# Fitting a nanobody to a Bifidobacterium helix-turn-helix regulator

How can a binder cover exposed hydrophobic side chains when charged and polar groups lie right beside them? Burying a nonpolar surface is generally favorable, but a polar group stripped of water needs a new partner. A largely helical site on a helix-turn-helix transcriptional regulator from Bifidobacterium posed this problem for a nanobody. All structures, and every gain, loss or tie in binding, were computed rather than measured.

Target sequence: MSEPAMDDLRRLVVDLDRDLAGLRDVVGVRRSVALADGDCDVSVTAIGANLLRLRDPVCTQAQLAQMMRRDGYKWSASTVWAIETGQRNLRLDEAVRVVQHLGYGVDALFELISPVKAGGES

Starting nanobody: EVQLQESGGGLVQAGGSLRLSCAASGRTSNIFVMGWFRQAPGKEREFVAEIKWSNGNTYYADSVKGRFTISRDNAKNTVYLQMNSLKPEDTAVYYCAAMVVTVITTGYWGQGTQVTVSS

The predicted pose of the binder on its target:
Amino acid sequence: MSEPAMDDLRRLVVDLDRDLAGLRDVVGVRRSVALADGDCDVSVTAIGANLLRLRDPVCTQAQLAQMMRRDGYKWSASTVWAIETGQRNLRLDEAVRVVQHLGYGVDALFELISPVKAGGES
Amino acid sequence: EVQLQESGGGLVQAGGSLRLSCAASGRTSNIFVMGWFRQAPGKEREFVAEIKWSNGNTYYADSVKGRFTISRDNAKNTVYLQMNSLKPEDTAVYYCAAMVVTVITTGYWGQGTQVTVSS
């Protein structure tokens, strides 16, 4: 079920945009950013499939868990397995650290919520 | 749609060996990785070993490296866990797991098999 998770993300984006607009008003700068309501999938299963796609070329589940433990998270290979199979949510703070550890830019956060494809085209 | 059936658990003396088997059936064509997890009473389930289906690469938890070996028989869609030099700390229910990748990633679990290592 992706609709409640999509609503949560939309709400977060709206809140951040409001806070930034407030700061711009204080300093006398006004800027409006329209966020595209484009293709995304915020379901736990989609995020998990996308994490597998981003992680597998880079490191093992155990290695990712080790990198997350260095940041103070209580992660194990089991944690990564649960996230990738849709059994555990990936929190936004965790997602930021994950994409950093995998060596991707911040735009990889959008890869985590991109629509999943059918396995193996052709 | 994937069913996993473990076998081979039991009671063994410390220092002994056991071999676990896990046969996969059903729609097995999209298996990405198979492996083993274990859970001791009162503890979280922990990773033990896995084998990647495409290339046969294996990975192990530090606590079992050098003592356990995972292998597979592709013709039978079966993975094995050879457990040598067993310690009482290895006592747990061992679960076979398979990760199947299609549009999404789906995890499947066996029912578990008890391994008890007596001192």

Numbering runs sequentially along each chain, without an antibody scheme. In the starting model, binder V33, F37, A97, M99 and W109 surrounded target W81, while binder F32, M99, V101 and T105 covered target L52. Both the framework and the three binding loops, CDR1 to CDR3, took part. Each variant carried one or more swaps in the binder and was compared with the current lead, the best design up to that point.

## 1. Y59E

Binder Y59, in CDR2, rested against target T60. With glutamate in its place, predicted binding was essentially unchanged, and the starting design remained the lead. E59 still lay against T60, suggesting that this contact did not require an aromatic ring.

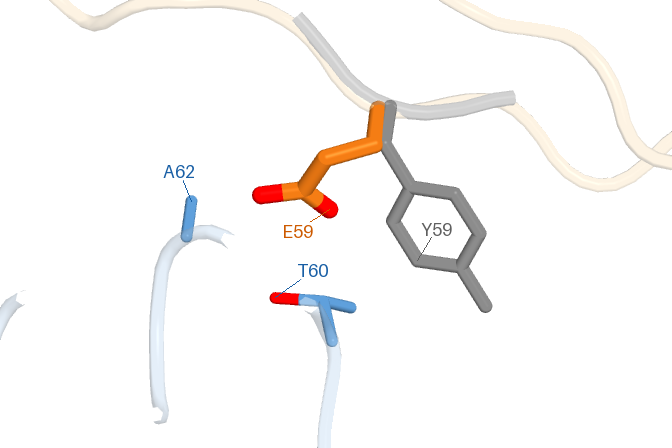
Y59E beside target T60 and A62, with the old side chain gray, the new one orange and target residues blue. Only one of the repeated predictions is pictured each time, with dashes for its possible hydrogen bonds; the description keeps to bonds found in a majority of the models.

## 2. M99A

This swap shortened CDR3 residue M99, which touched target L52, W81 and T85. The variant was predicted to bind far worse and was dropped. No reliable binding geometry emerged. Alanine's methyl group probably could not span the space between those target residues, leaving a gap in the interface.

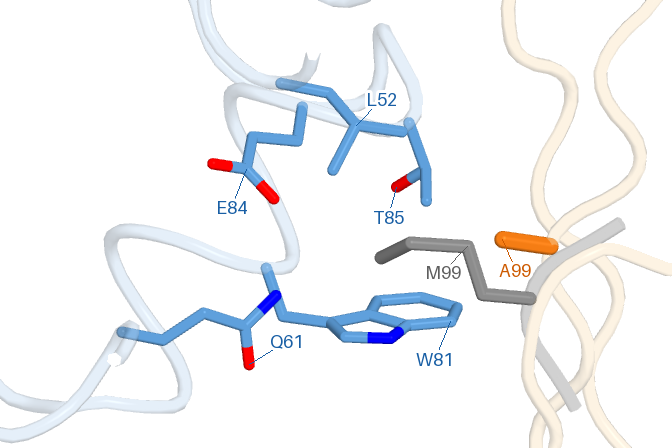
M99A among target L52, Q61, W81, E84 and T85.

## 3. K52S

Serine replaced binder K52, a CDR2 residue that formed a salt bridge with target D56. The modelled interaction became much weaker, so lysine stayed. The variant could not be placed with confidence. Being short and neutral, serine presumably left the target's carboxylate without its charge partner.

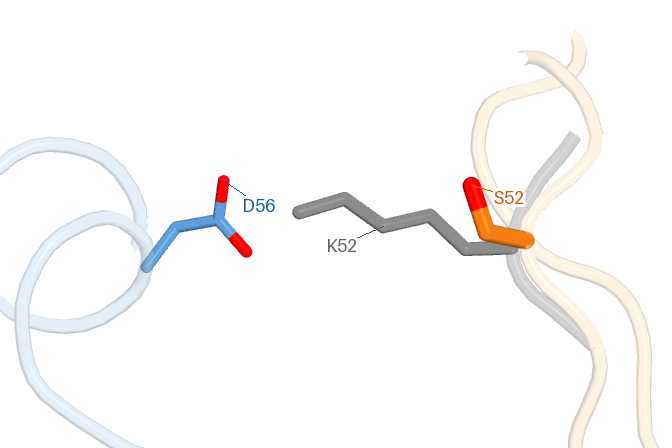
K52S near target D56, with the variant laid onto the lead's pose.

## 4. T105S

In CDR3, T105 sat against target L52, E84 and T85. Trimming it to serine improved predicted binding, and this variant became the current lead. In place of that packing, S105 made a hydrogen bond to the backbone of target E84. Serine keeps threonine's hydroxyl but lacks its methyl branch, which may have let the hydroxyl turn toward the backbone in a tight space.

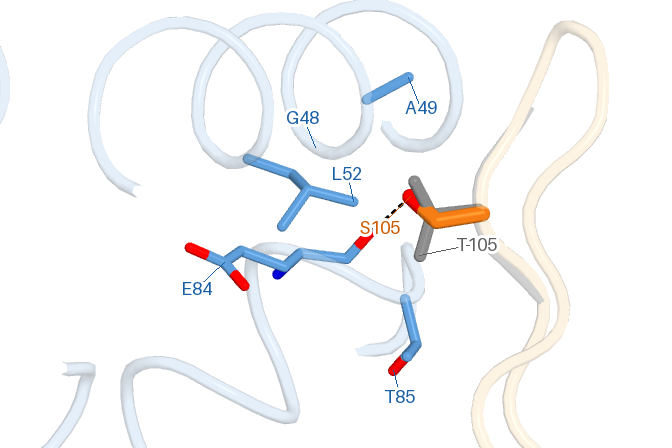
T105S with target G48, A49, L52, E84 and T85.

## 5. F32Y

This swap added a hydroxyl to F32, the CDR1 ring lying against target L52 and D56. Predicted binding was reduced, and phenylalanine was retained. Y32 kept both neighbors and hydrogen-bonded to D56, but binder V101 lost its packing against target L52. The new bond may not have repaid the cost of removing water from the polar groups.

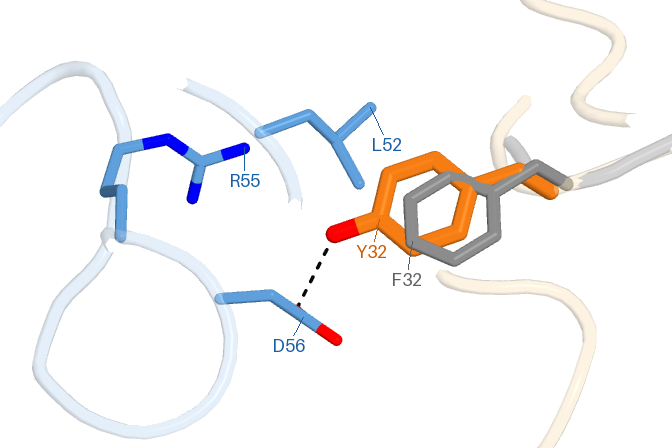
F32Y beside target L52, R55 and D56.

## 6. F32L, E50G, A98K and S105R

In the lead, binder F32 covered target L52 and D56, and binder S105 bonded to the target's E84 backbone. E50 in CDR2 grazed target Q61 and W81, while A98 in CDR3 only brushed W81. Together, the swaps were predicted to destabilize the complex severely, and none was kept. The model gave no dependable arrangement. Arginine may have crowded position 105, but any of the swaps could have contributed.

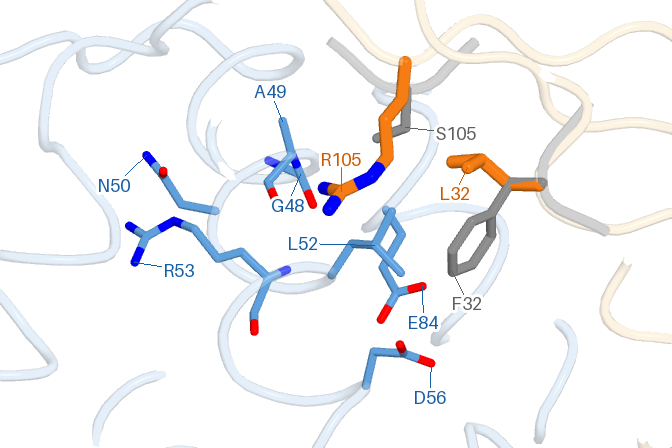
S105R and F32L overlaid on the lead's pose, near target A49, L52, D56 and E84.

## 7. Y59F, M99L, V101A and S105D

Here binder Y59 touched target T60, binder M99 met target W81 and T85, and binder V101 leaned on target L52. Binder S105 held its backbone hydrogen bond. The variant was predicted to bind much worse, leaving the lead in place. Its contacts could not be assigned reliably. Aspartate near target E84 could have caused repulsion, and the shorter side chains at 99 and 101 could have loosened the packing.

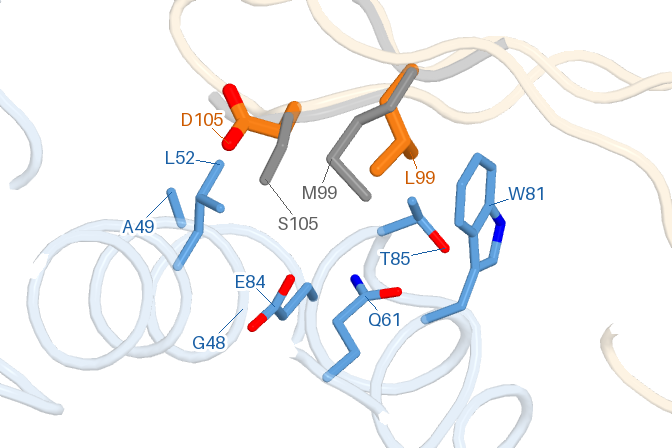
M99L and S105D superimposed on the lead's pose, with target L52, W81, E84 and T85.

## 8. S105L

Binder S105, the partner of the target's E84 backbone, was now changed alone, to leucine. Predicted binding fell sharply, and serine stayed. No convincing pose was found. Leucine is bulky and has no hydroxyl, so the result, like the advantage of serine over threonine, suggested a cramped position suited to a small hydrogen-bond donor.

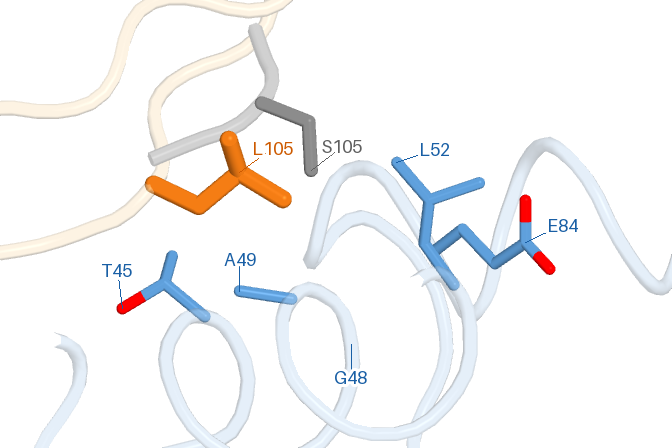
S105L among target T45, G48, A49, L52 and E84.

## 9. V103P

Proline replaced V103, a CDR3 residue resting on target K117 and A118 near the end of that chain. The modelled interaction got stronger, and the new lead carried both V103P and T105S. P103 kept those contacts and also reached target V116, although binder V101 slipped from target L52. Because proline restricts the backbone, it may have held the loop in a shape suited to this stretch.

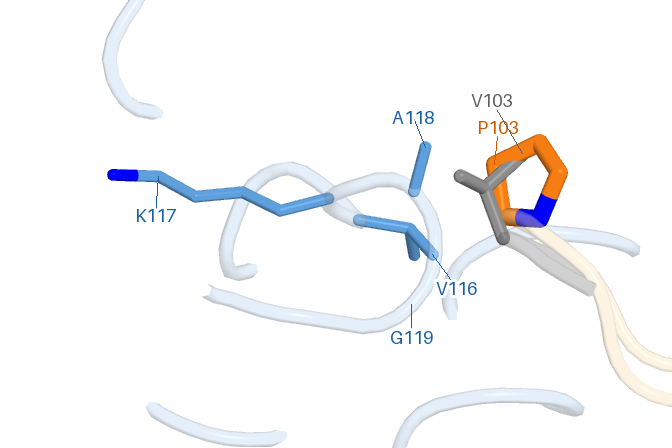
V103P against target V116, K117, A118 and G119.

## 10. Y59E

The glutamate swap was repeated on the new lead, where binder Y59 still touched target T60. Predicted binding again stayed about the same, and the swap was not adopted. E59 preserved the contact, so the two side chains appeared interchangeable in this setting too.

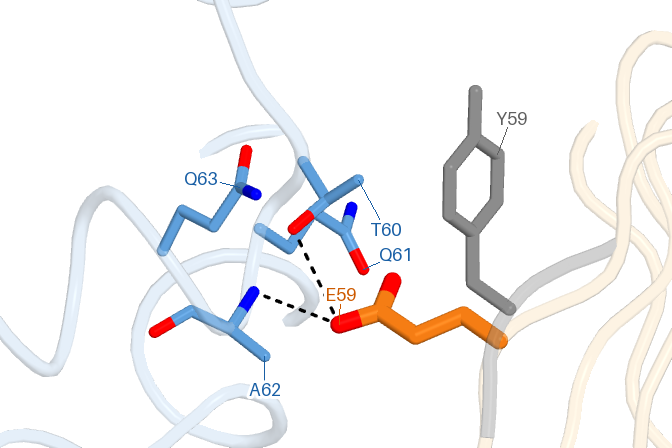
Y59E with target T60, Q61, A62 and Q63.

## 11. F32S, T102E, P103T and I104V

This variant changed binder F32, over target L52 and D56, along with a run of CDR3. There, T102 skimmed target A118 and G119, P103 lay along target V116 to A118, and I104 met target T45 and V116. Predicted binding was greatly reduced, and the swaps were discarded. No trustworthy complex was obtained. Losing both the aromatic cover and proline's rigidity was a plausible cause, though neither effect was isolated.

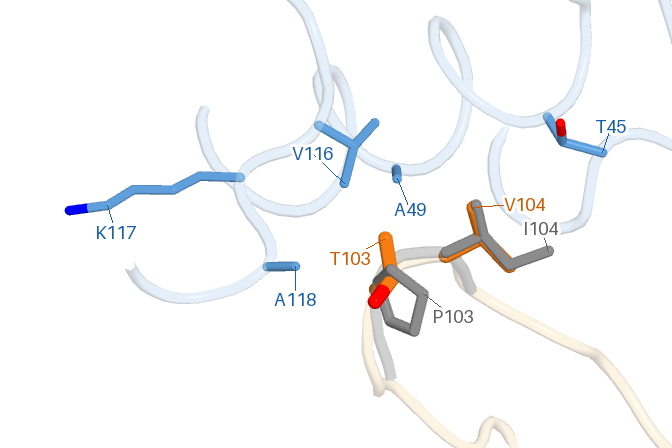
P103T and I104V near target T45, A49, V116, K117 and A118.

## 12. F32H, P103V, I104T and S105V

Binder F32, P103 and I104 began with the same contacts as before, and binder S105 was bonded to the backbone of target E84. The variant was predicted to bind worse and was set aside.

Binder H32 hydrogen-bonded to target D56 but no longer covered L52. In CDR3, V103 retained only target V116, T104 made glancing contact with target T45 and A49, and V105 traded the hydrogen bond for packing against target A49, L52, E84 and T85. Binder V101 regained target L52, while binder V33 and M99 lost target W81 and T85, respectively. The new contacts apparently did not offset the scattered losses.

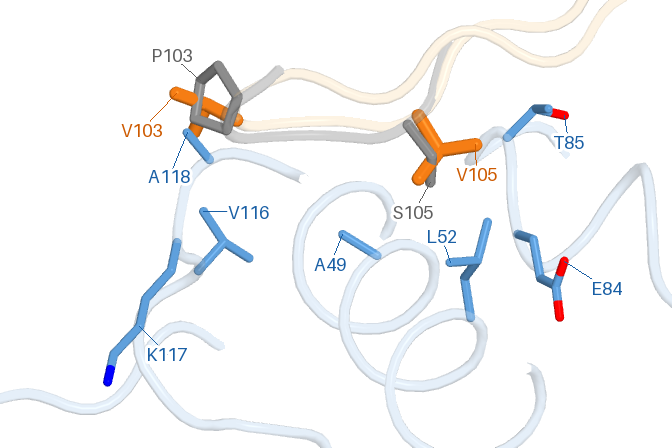
P103V and S105V with target A49, L52, E84, T85 and V116 to A118.

## 13. F32Y

Tyrosine was tried again in place of binder F32, which still lay on target L52 and D56. The modelled interaction weakened, and the current lead stood. Y32 again added a hydrogen bond to D56, and binder Y59 gained contact with target A62. These contacts did not explain the decline, a reminder that an extra hydrogen bond need not be a net gain.

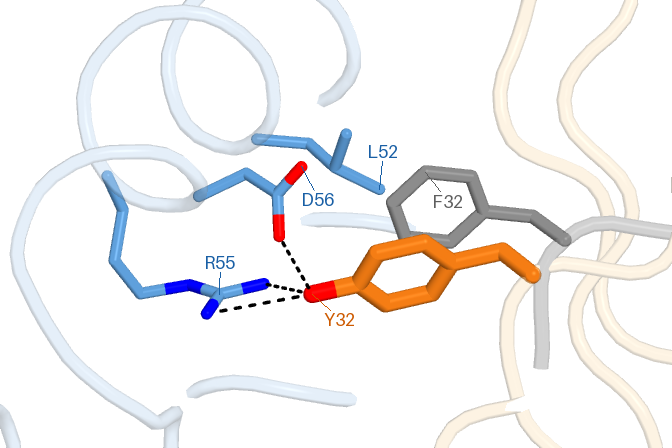
F32Y next to target L52, R55 and D56.

## 14. V33T, Y59E, M99K and T102S

In CDR1, V33 touched target W81, and in CDR2, Y59 touched target T60. In CDR3, M99 spanned target L52, W81 and T85, while T102 grazed target A118 and G119. The combination was predicted to stabilize the complex, and all four swaps entered the lead.

Binder K99 preserved methionine's packing while adding a salt bridge to target E84 and a hydrogen bond to target Q61, despite the nearby positive charge of target R55. Lysine's long hydrocarbon stem and charged tip plausibly suited this mixed surface. Binder E59 lay against target T60 and Q61, hydrogen-bonding to the Q61 side chain and the backbone of Q61 and A62. Binder T33 only brushed W81, and S102 had no lasting target contact.

Elsewhere, binder E50 gained hydrogen bonds to target Q61 and W81, binder S105 settled against target A49, and framework R45 lost its backbone hydrogen bond to target S78. The polar network around Q61 probably helped, but no individual swap could be credited.

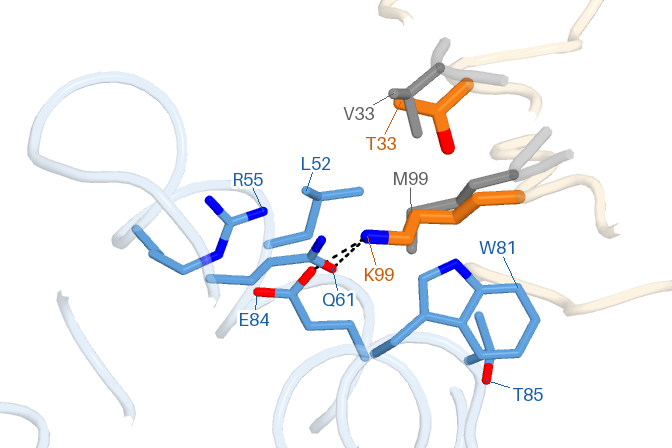
M99K and V33T among target L52, R55, Q61, W81, E84 and T85.

## 15. A98W, K99S, V101Y and I104H

These swaps all fell in CDR3. A98 and V101 lightly touched target W81 and L52, respectively, I104 rested on target T45, and K99 combined packing with bonds to target Q61 and E84. The variant was predicted to bind far worse and was not carried forward. Its position on the target was uncertain. Serine, like alanine earlier, was probably too short at 99, and the added rings may have caused crowding.

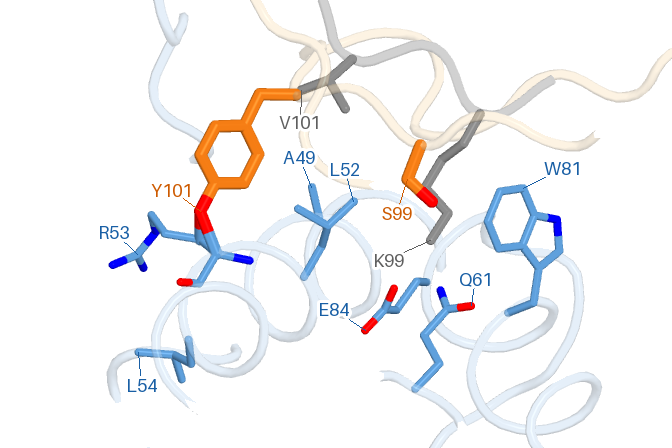
K99S and V101Y near target A49, L52, Q61, W81 and E84.

## 16. E50Q, K99W, P103M and G107R

Binder E50 bonded to target Q61 and W81, and binder K99 to target Q61 and E84. Further along CDR3, P103 met target V116 and K117, and G107 skimmed target W81, T85 and Q87. The modelled interaction became far weaker, so the lead was kept. No credible pose emerged. Disrupting the polar network and losing the salt bridge were likely costs, though the swaps at 103 and 107 could also have distorted the loop.

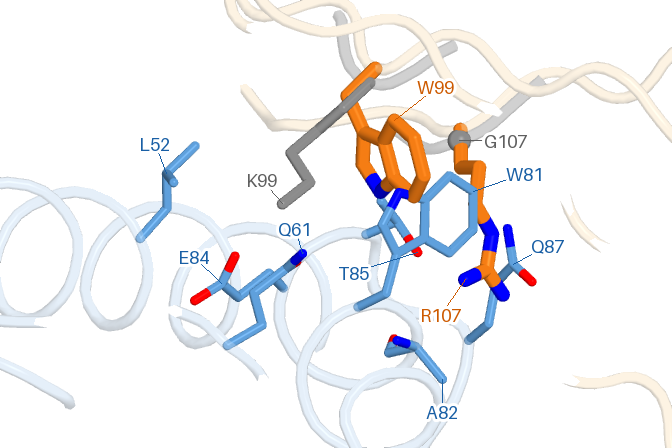
K99W and G107R laid onto the lead's pose, with target L52, Q61, W81, E84, T85 and Q87.

## 17. A98L

Leucine replaced binder A98, which scarcely reached target W81. Predicted binding was reduced, and alanine stayed. L98 still only grazed W81, while binder K99 lost its packing against target L52 and binder I104 gained target V116. The extra bulk seemed to shift CDR3 without adding useful contact of its own.

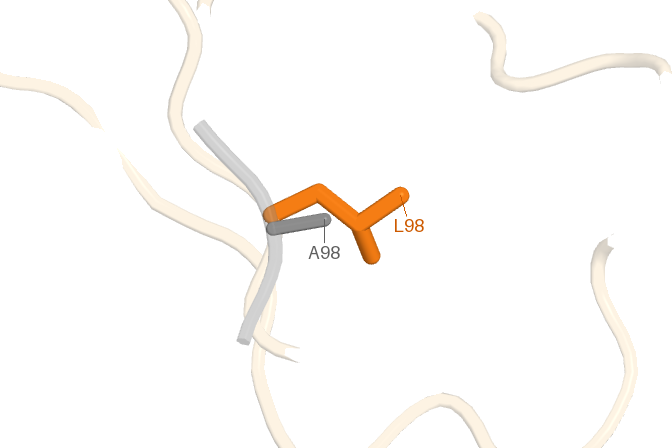
A98L, with no target residue close enough to be drawn.

## What this target wants from a binder

The best design was variant 14, carrying V33T, Y59E, M99K, T102S, V103P and T105S. It was predicted to bind far better than the starting nanobody, and its interface was modelled with confidence.

Final sequence: EVQLQESGGGLVQAGGSLRLSCAASGRTSNIFTMGWFRQAPGKEREFVAEIKWSNGNTEYADSVKGRFTISRDNAKNTVYLQMNSLKPEDTAVYYCAAKVVSPISTGYWGQGTQVTVSS

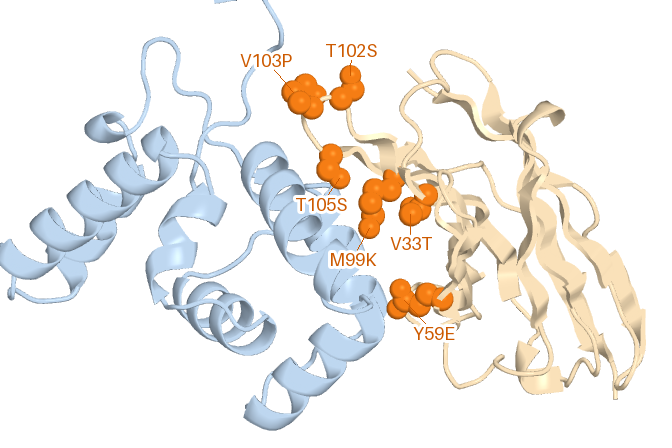
The final complex, with the target pale blue, the binder pale orange and side chains that differ from the start as orange spheres.

The predictions favored hydrophobic cover bordered by well-placed polar partners. Binder F37, A97 and W109 enclosed target W81, and binder F47 met target A77 and S78, although none of these was varied. Phenylalanine at binder position 32 suited target L52 and D56, and a long, positive side chain at binder position 52 paired with D56.

Position 99 appeared to need a long, unbranched side chain. In the best combination, lysine there reached target E84 and joined binder E50 and E59 around target Q61. The models also preferred proline at 103, against target V116 and K117, and a small serine at 105, bonded to the target backbone.

The predictions argued against shortening binder residues 52 or 99, putting tyrosine at 32, or placing leucine at 98 or 105. Each of those changes reduced predicted binding on its own, making them firmer warnings than swaps tested only in groups.